# Shaping a minibinder against a Microbacterium core-binding domain

Our target is a core-binding (CB) domain-containing protein from Microbacterium: MTTKQPAGQGGGGEKQQRRSRSRQPGSIQAYDTDAGKRWRFQIYVLKDPEYPEMGSRRLTRSGFTSTDEANDALQEALKQRKQNEKFGNKVPAVGTYADEWAAGLKLAASTITGYKKIIRNHIRPQLGAIRLDKLTATRIARHYRDLEDHGRNDEYGKGQPLSANSVHKVHVVLGAILDAGT

We start from this 70-residue minibinder: MSDREALRVFRRMWEIGLLGGGLRVSADVLEIMLRAESKSEIAREVERLFRRAGKPPEKAEEFRRLLEEV

The site is largely helical. The binder's first helix lies against target residues Thr136, Ala137, Gly175, Leu178 and Asp179. The loop after it reaches toward the target's Tyr144, Leu147 and Val167, and the second helix runs past Ala141 and Arg145. As we go, any residue numbered above 70 belongs to the target.

Every structure and binding effect here is computed, and none is measured. We compare each variant with the best design so far, from which it is made.

## The first helix and the loop

We begin with p.Arg11Asp. Predicted affinity after this change stands below that of the starting design. The binder's Arg11 rests against Leu178, forms a salt bridge with Asp179 and hydrogen-bonds to Thr182. Aspartate gives all that up and only grazes His171 as the binder shifts. A short, negative side chain is probably a poor neighbour for Asp179, and arginine stays.

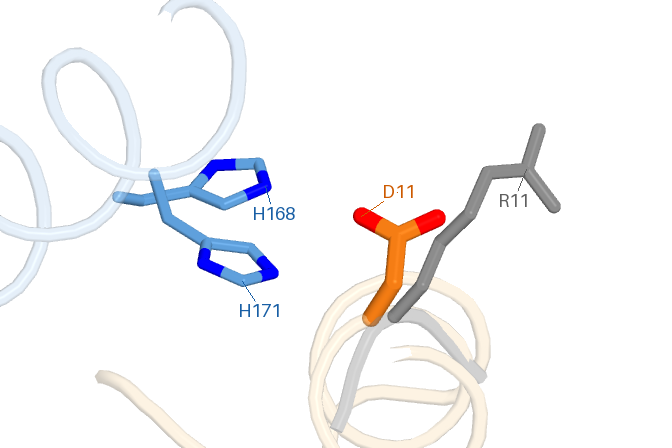
Here is p.Arg11Asp near target His168 and His171, with the old binder laid onto the new pose, the old side chain gray, the new one orange and target residues blue. Each close-up shows one of several predicted models, with close polar atoms joined by dashes; only those that persist from model to model count as bonds in the text.

Provided p.Leu23Phe is present, the binder's hold on the target is predicted to tighten. In the binder's loop, leucine touches Tyr144, Leu147, Glu148 and Val167. Phenylalanine lets go of Glu148 but extends to Leu162, Val170 and His171. Its broad, flat ring appears to fill this mostly hydrophobic pocket more completely. We carry Phe23 forward.

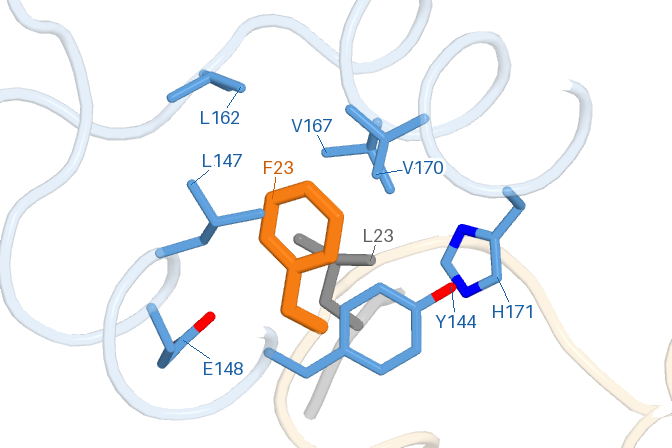
The p.Leu23Phe change is shown among target Tyr144, Leu147, Leu162, Val167, Val170 and His171.

Consider p.Leu7Val/p.Phe23Leu/p.Glu31Asp. Relative to the best design so far, modelled affinity is lowered. On the binder, Val7 keeps the partners that leucine has, and Asp31 still pairs with Arg145. Leu23, however, falls short of Leu162, Val170 and His171. Losing the ring is the likeliest cause, given what we have just seen, though the other changes may contribute.

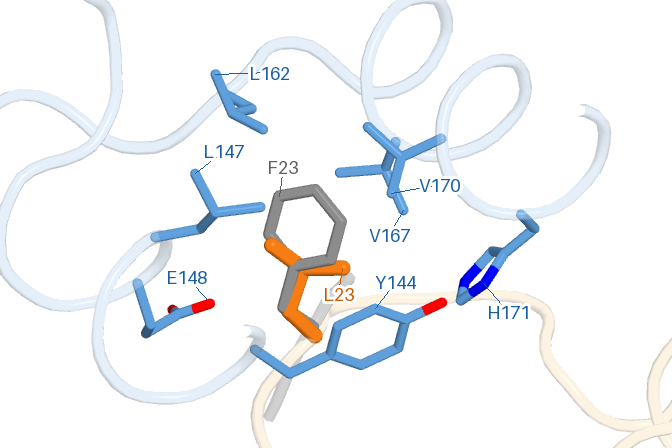
This view shows p.Phe23Leu with target Tyr144, Leu147, Leu162, Val167, Val170 and His171.

After p.Asp3Tyr/p.Arg11Leu/p.Ala27Met, predicted affinity stands far below that of the best design so far. No reliable bound arrangement emerges, so we know only the old contacts. The binder's Asp3 hydrogen-bonds to Ala137 and Thr138, its Arg11 pairs with Asp179, and its Ala27 sits against Tyr144 and Arg145. Lost polar partnerships or added bulk could each be responsible.

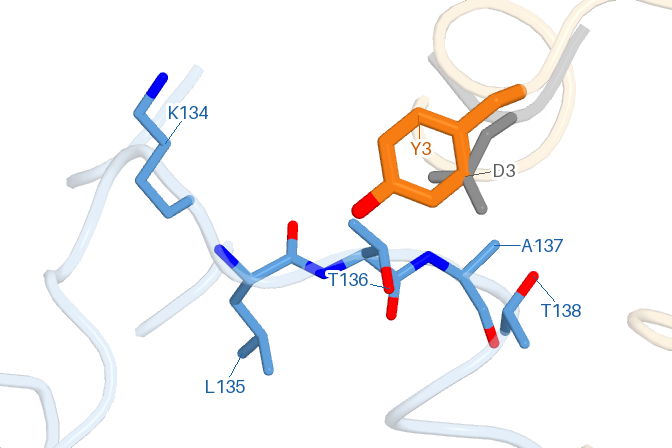
With the variant laid onto the earlier pose, p.Asp3Tyr appears beside target Thr136, Ala137 and Thr138.

With p.Trp14Met/p.Leu34Ala/p.Ala60Ser in place, the binder's grip is expected to tighten. In the first helix, Trp14 lies against His168 and His171, whereas the slimmer methionine meets His171 and Gly175. In the second, Leu34 touches Ala137 and Thr138, while alanine only brushes Thr138. Binder position 60, in the fourth helix, makes no lasting contact either way.

Elsewhere, the backbone of the binder's Gly22 gains a hydrogen bond to His171, Leu7 reaches Thr182 and Phe23 meets Glu148, although Asp3 loses its bonds to Thr138. Smaller side chains may let the binder settle differently, but we cannot credit any single change. All three go forward.

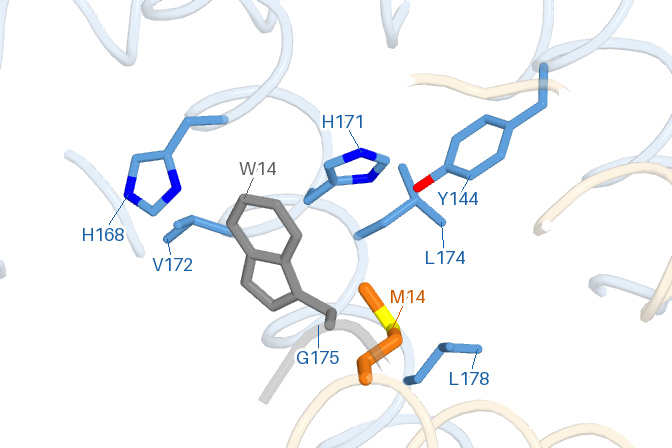
Around p.Trp14Met we see target His168, His171, Leu174, Gly175 and Leu178.

Now take p.Arg4Lys/p.Phe10Gln/p.Arg11Glu, all in the first helix. Computed affinity is sharply lowered against the best design so far. Lys4 rests on Thr182, which Arg4 only skims. But Gln10 loses the contact that phenylalanine makes with Leu178, and Glu11 puts a negative charge beside Asp179 in place of a salt bridge. Repulsion and lost hydrophobic packing plausibly act together.

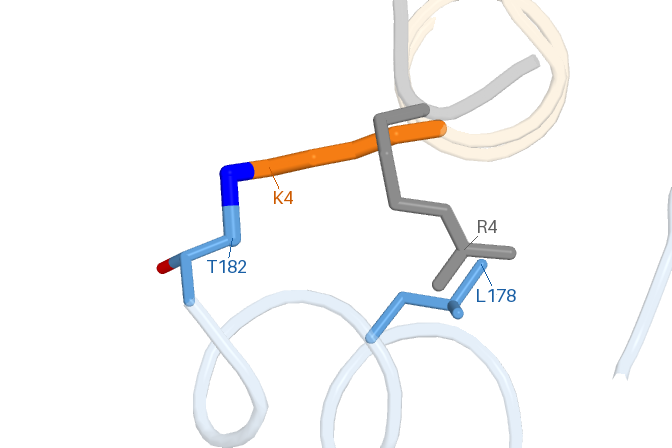
We see p.Arg4Lys by target Leu178 and Thr182, with the old binder laid onto the new pose.

Predicted affinity after p.Leu7Met stands below that of the best design so far. Both side chains touch Thr136, Ala137 and Leu178, and methionine exchanges Thr182 for Leu135 and Ile140. The contacts do not readily explain the decline, so notice that reaching more neighbours need not mean a better fit. The binder keeps Leu7.

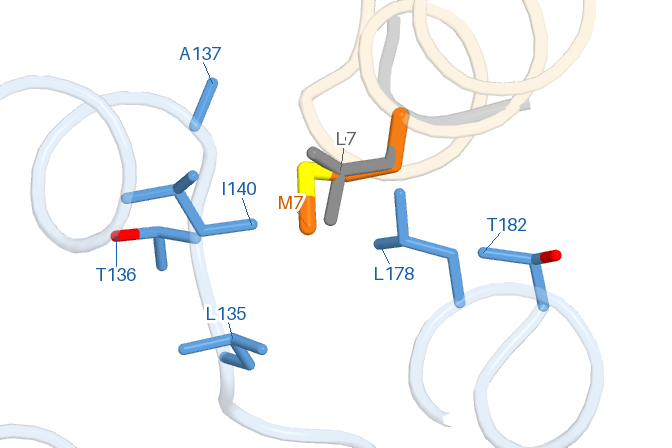
Target Leu135, Thr136, Ala137, Ile140, Leu178 and Thr182 surround p.Leu7Met.

Provided p.Phe23Trp is present, the modelled hold loosens greatly. Tryptophan retains Tyr144, Glu148 and Val167 but loses Leu147, Leu162, Val170 and His171. The binder's Phe10 and Arg11 also come away from Leu178. The double ring seems too large to sit where phenylalanine does, and the disturbance apparently spreads to the first helix.

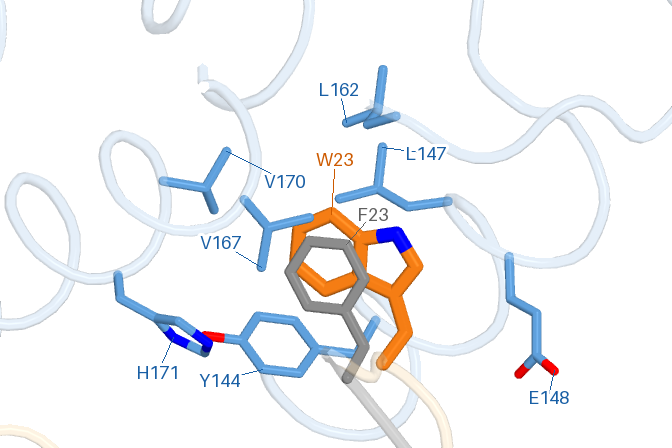
This is p.Phe23Trp with target Tyr144, Leu147, Glu148, Leu162, Val167, Val170 and His171.

## Both helices, from Arg145 to Asp179

Consider p.Asp3Val/p.Ala27Lys/p.Glu31Lys. Relative to the best design so far, predicted affinity is greatly lowered, and the binder cannot be placed with confidence. Beforehand, its Asp3 hydrogen-bonds to the backbone of Ala137, Ala27 and Glu31 lie against Ala141, and Glu31 pairs with Arg145. Lysines near that arginine could well be repelled, and valine's side chain cannot make the hydrogen bond.

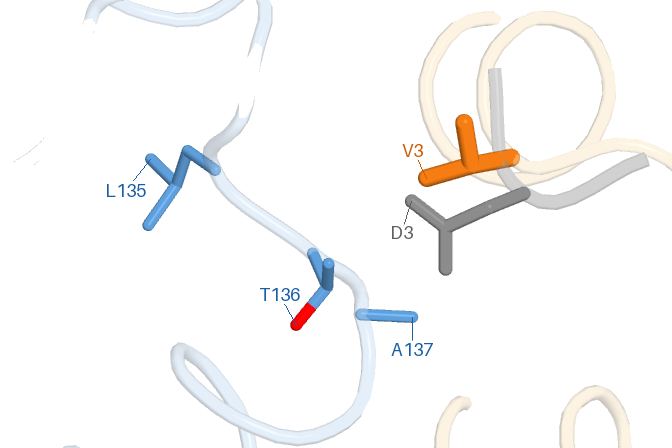
Here p.Asp3Val lies near target Leu135, Thr136 and Ala137, with the variant laid onto the earlier pose.

Computed affinity after p.Arg8Val/p.Phe23Tyr/p.Leu30Gln stands far below that of the best design so far. Again the new contacts are uncertain. In the unchanged binder, Arg8 touches Thr182, Phe23 occupies its pocket, and Leu30 covers Ala137, Ile140 and Ala141. Tyrosine and glutamine would bring polar groups onto greasy surfaces, which may be costly, though we cannot separate the three changes.

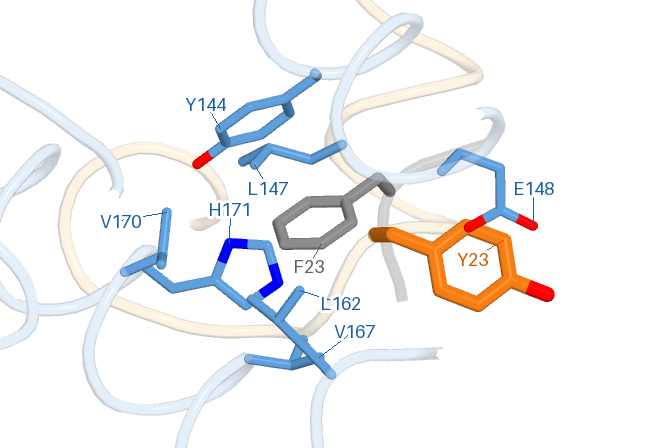
Laid onto the earlier pose, p.Phe23Tyr appears among target Tyr144, Leu147, Leu162, Val167, Val170 and His171.

With p.Arg11Ile alone, the binder's hold is expected to loosen severely. Arginine runs along Gly175 and Leu178 and ends in the salt bridge to Asp179, whereas isoleucine yields no dependable complex. A hydrophobic side chain is apparently not enough here, which suggests that arginine's reach and charge matter.

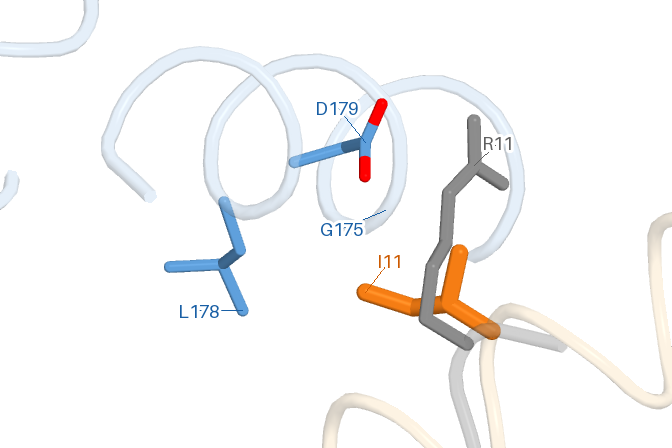
The p.Arg11Ile change is drawn with target Gly175, Leu178 and Asp179.

Take p.Arg8Lys/p.Glu15Lys/p.Glu31Lys. Against the best design so far, modelled affinity is much lowered. Binder position 8 leaves Thr182 and only grazes the target's Tyr51. Lys15 removes a like-charge pairing with Asp179, yet scarcely reaches it. Meanwhile, Lys31 sets a positive charge beside Arg145, and the salt bridges from both Glu31 and the binder's Asp28 disappear. That loss probably outweighs any relief at position 15.

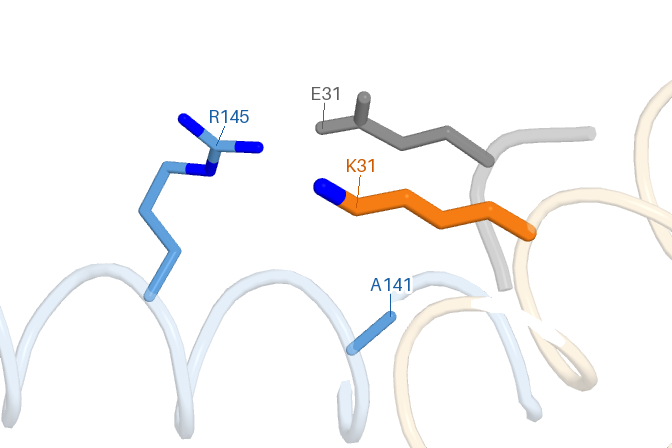
This close-up shows p.Glu31Lys beside target Ala141 and Arg145.

After p.Phe10Ile, predicted affinity stands far below that of the best design so far. The binder's Phe10 leans on Leu178, while isoleucine makes only glancing contact with His171. Its neighbours rearrange as well: Leu7 trades Thr136 and Thr182 for Ile140, and Met14 leaves Gly175. The ring may help to seat the whole first helix.

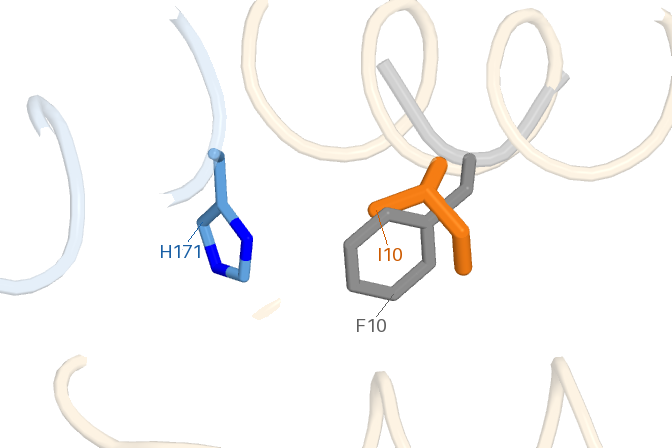
Target His171 is shown with p.Phe10Ile, the old binder laid onto the new pose.

Provided p.Arg4Ile/p.Gly22Ala/p.Leu30Ala is present, the predicted grip loosens drastically, with no trustworthy placement for the binder. Its Arg4 is only a marginal contact to begin with, but Gly22 supplies the backbone bond to His171 and Leu30 covers the patch around Ile140. Alanine might restrict the loop at position 22 or leave a gap at position 30. Neither possibility is tested alone.

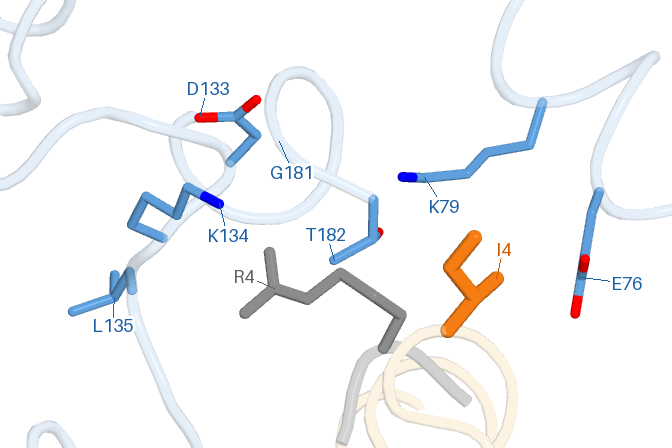
We see p.Arg4Ile near target Lys134, Leu135, Gly181 and Thr182, with the variant laid onto the earlier pose.

Consider p.Arg11Asp again, now on the best design so far. Computed affinity is steeply lowered. Aspartate finds a hydrogen bond to His171, but arginine's contacts with Gly175, Leu178 and Asp179 are gone. The binder shifts, and its Phe10 moves from Leu178 to His171. The new bond seems a poor replacement for the old anchor.

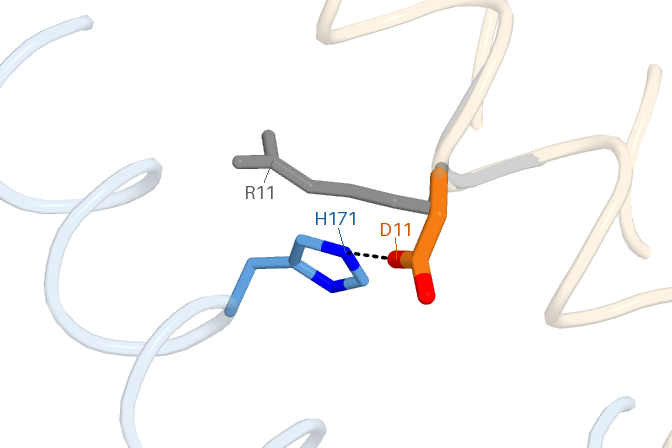
Here p.Arg11Asp is drawn with target His171, the old binder laid onto the new pose.

## The second helix and the loop

Predicted affinity after p.Asp28Glu stands about level with that of the best design so far. The binder's Asp28 forms a salt bridge with Arg145, whereas the longer glutamate hardly touches it. Its Ala27 gains contact with that arginine and Glu31 keeps its own bridge, which may explain the tolerance. With no clear gain, Asp28 stays.

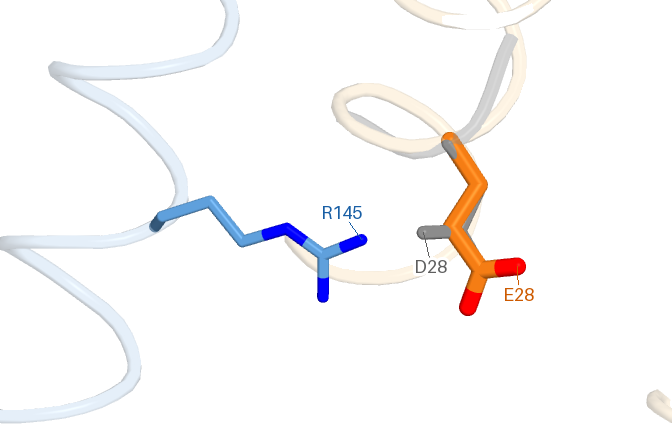
The p.Asp28Glu change appears next to target Arg145.

With p.Ala27Val present, the binder's hold is predicted to loosen greatly. Alanine sits against Ala141, and valine adds Tyr144 and Arg145. But the binder moves, and its Leu7 loses Thr136, Leu178 and Thr182. The branched side chain probably acts as a wedge where the helices approach closely.

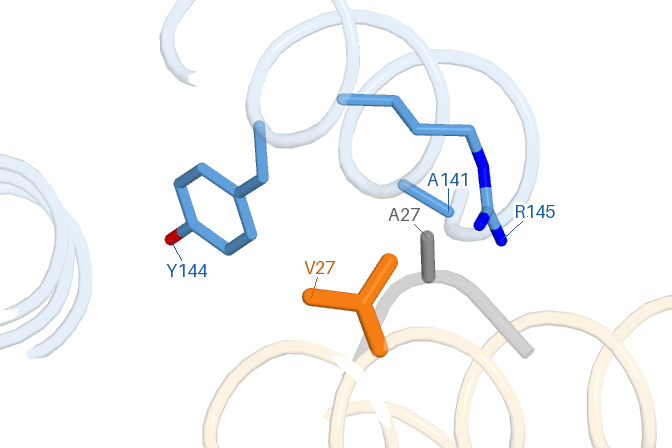
Target Ala141, Tyr144 and Arg145 are shown around p.Ala27Val.

Now consider p.Phe23Val. Relative to the best design so far, modelled affinity is lowered. Valine touches Tyr144, Glu148 and Val167 but misses Leu147, Leu162, Val170 and His171, and the binder's Gly22 loses its backbone hydrogen bond. Like leucine, valine appears too small to fill the pocket, and Phe23 stays.

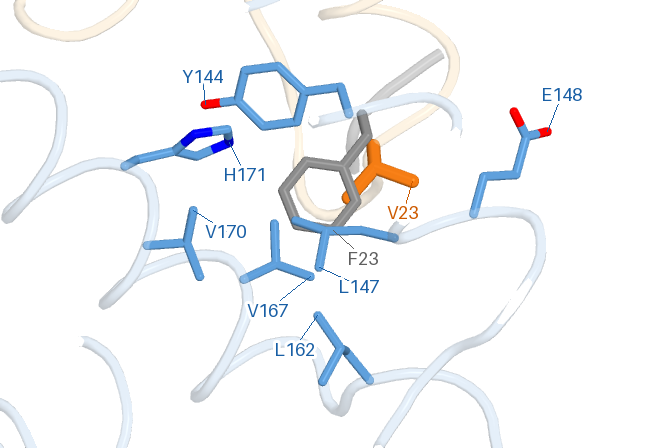
This view shows p.Phe23Val among target Tyr144, Leu147, Glu148, Leu162, Val167, Val170 and His171.

## The whole interface

The best design overall carries p.Trp14Met/p.Leu23Phe/p.Leu34Ala/p.Ala60Ser. It is predicted to bind far better than the start, and its interface is modelled with confidence.

Here is its sequence: MSDREALRVFRRMMEIGLLGGGFRVSADVLEIMARAESKSEIAREVERLFRRAGKPPEKSEEFRRLLEEV

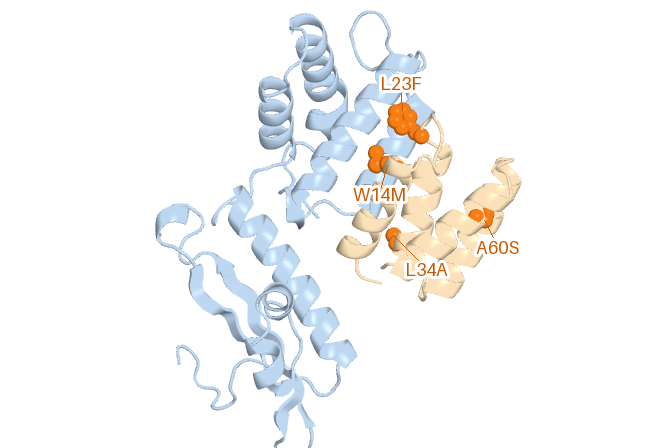
The whole final complex has the target in pale blue and the binder in pale orange, with side chains that differ from the start as orange spheres.

So what does this target want? The predictions favor phenylalanine at binder position 23, reaching to Leu162, Val170 and His171, over the smaller leucine and valine or the larger tryptophan. In the first helix, they favor Arg11 paired with Asp179, and Leu7 and Phe10 against Leu178. Met14, Ala34 and Ser60 are favored as a set.

In the binder's second helix, the predictions favor a small alanine at position 27 and accept either acid at 28. They also point to hydrophobic Leu30, an acid at 31 facing Arg145, and Gly22 in the loop, though that evidence comes only from combined changes. What they disfavor is an acid or a purely hydrophobic residue at position 11, extra bulk against Ala141 and, probably, added positive charge beside Arg145.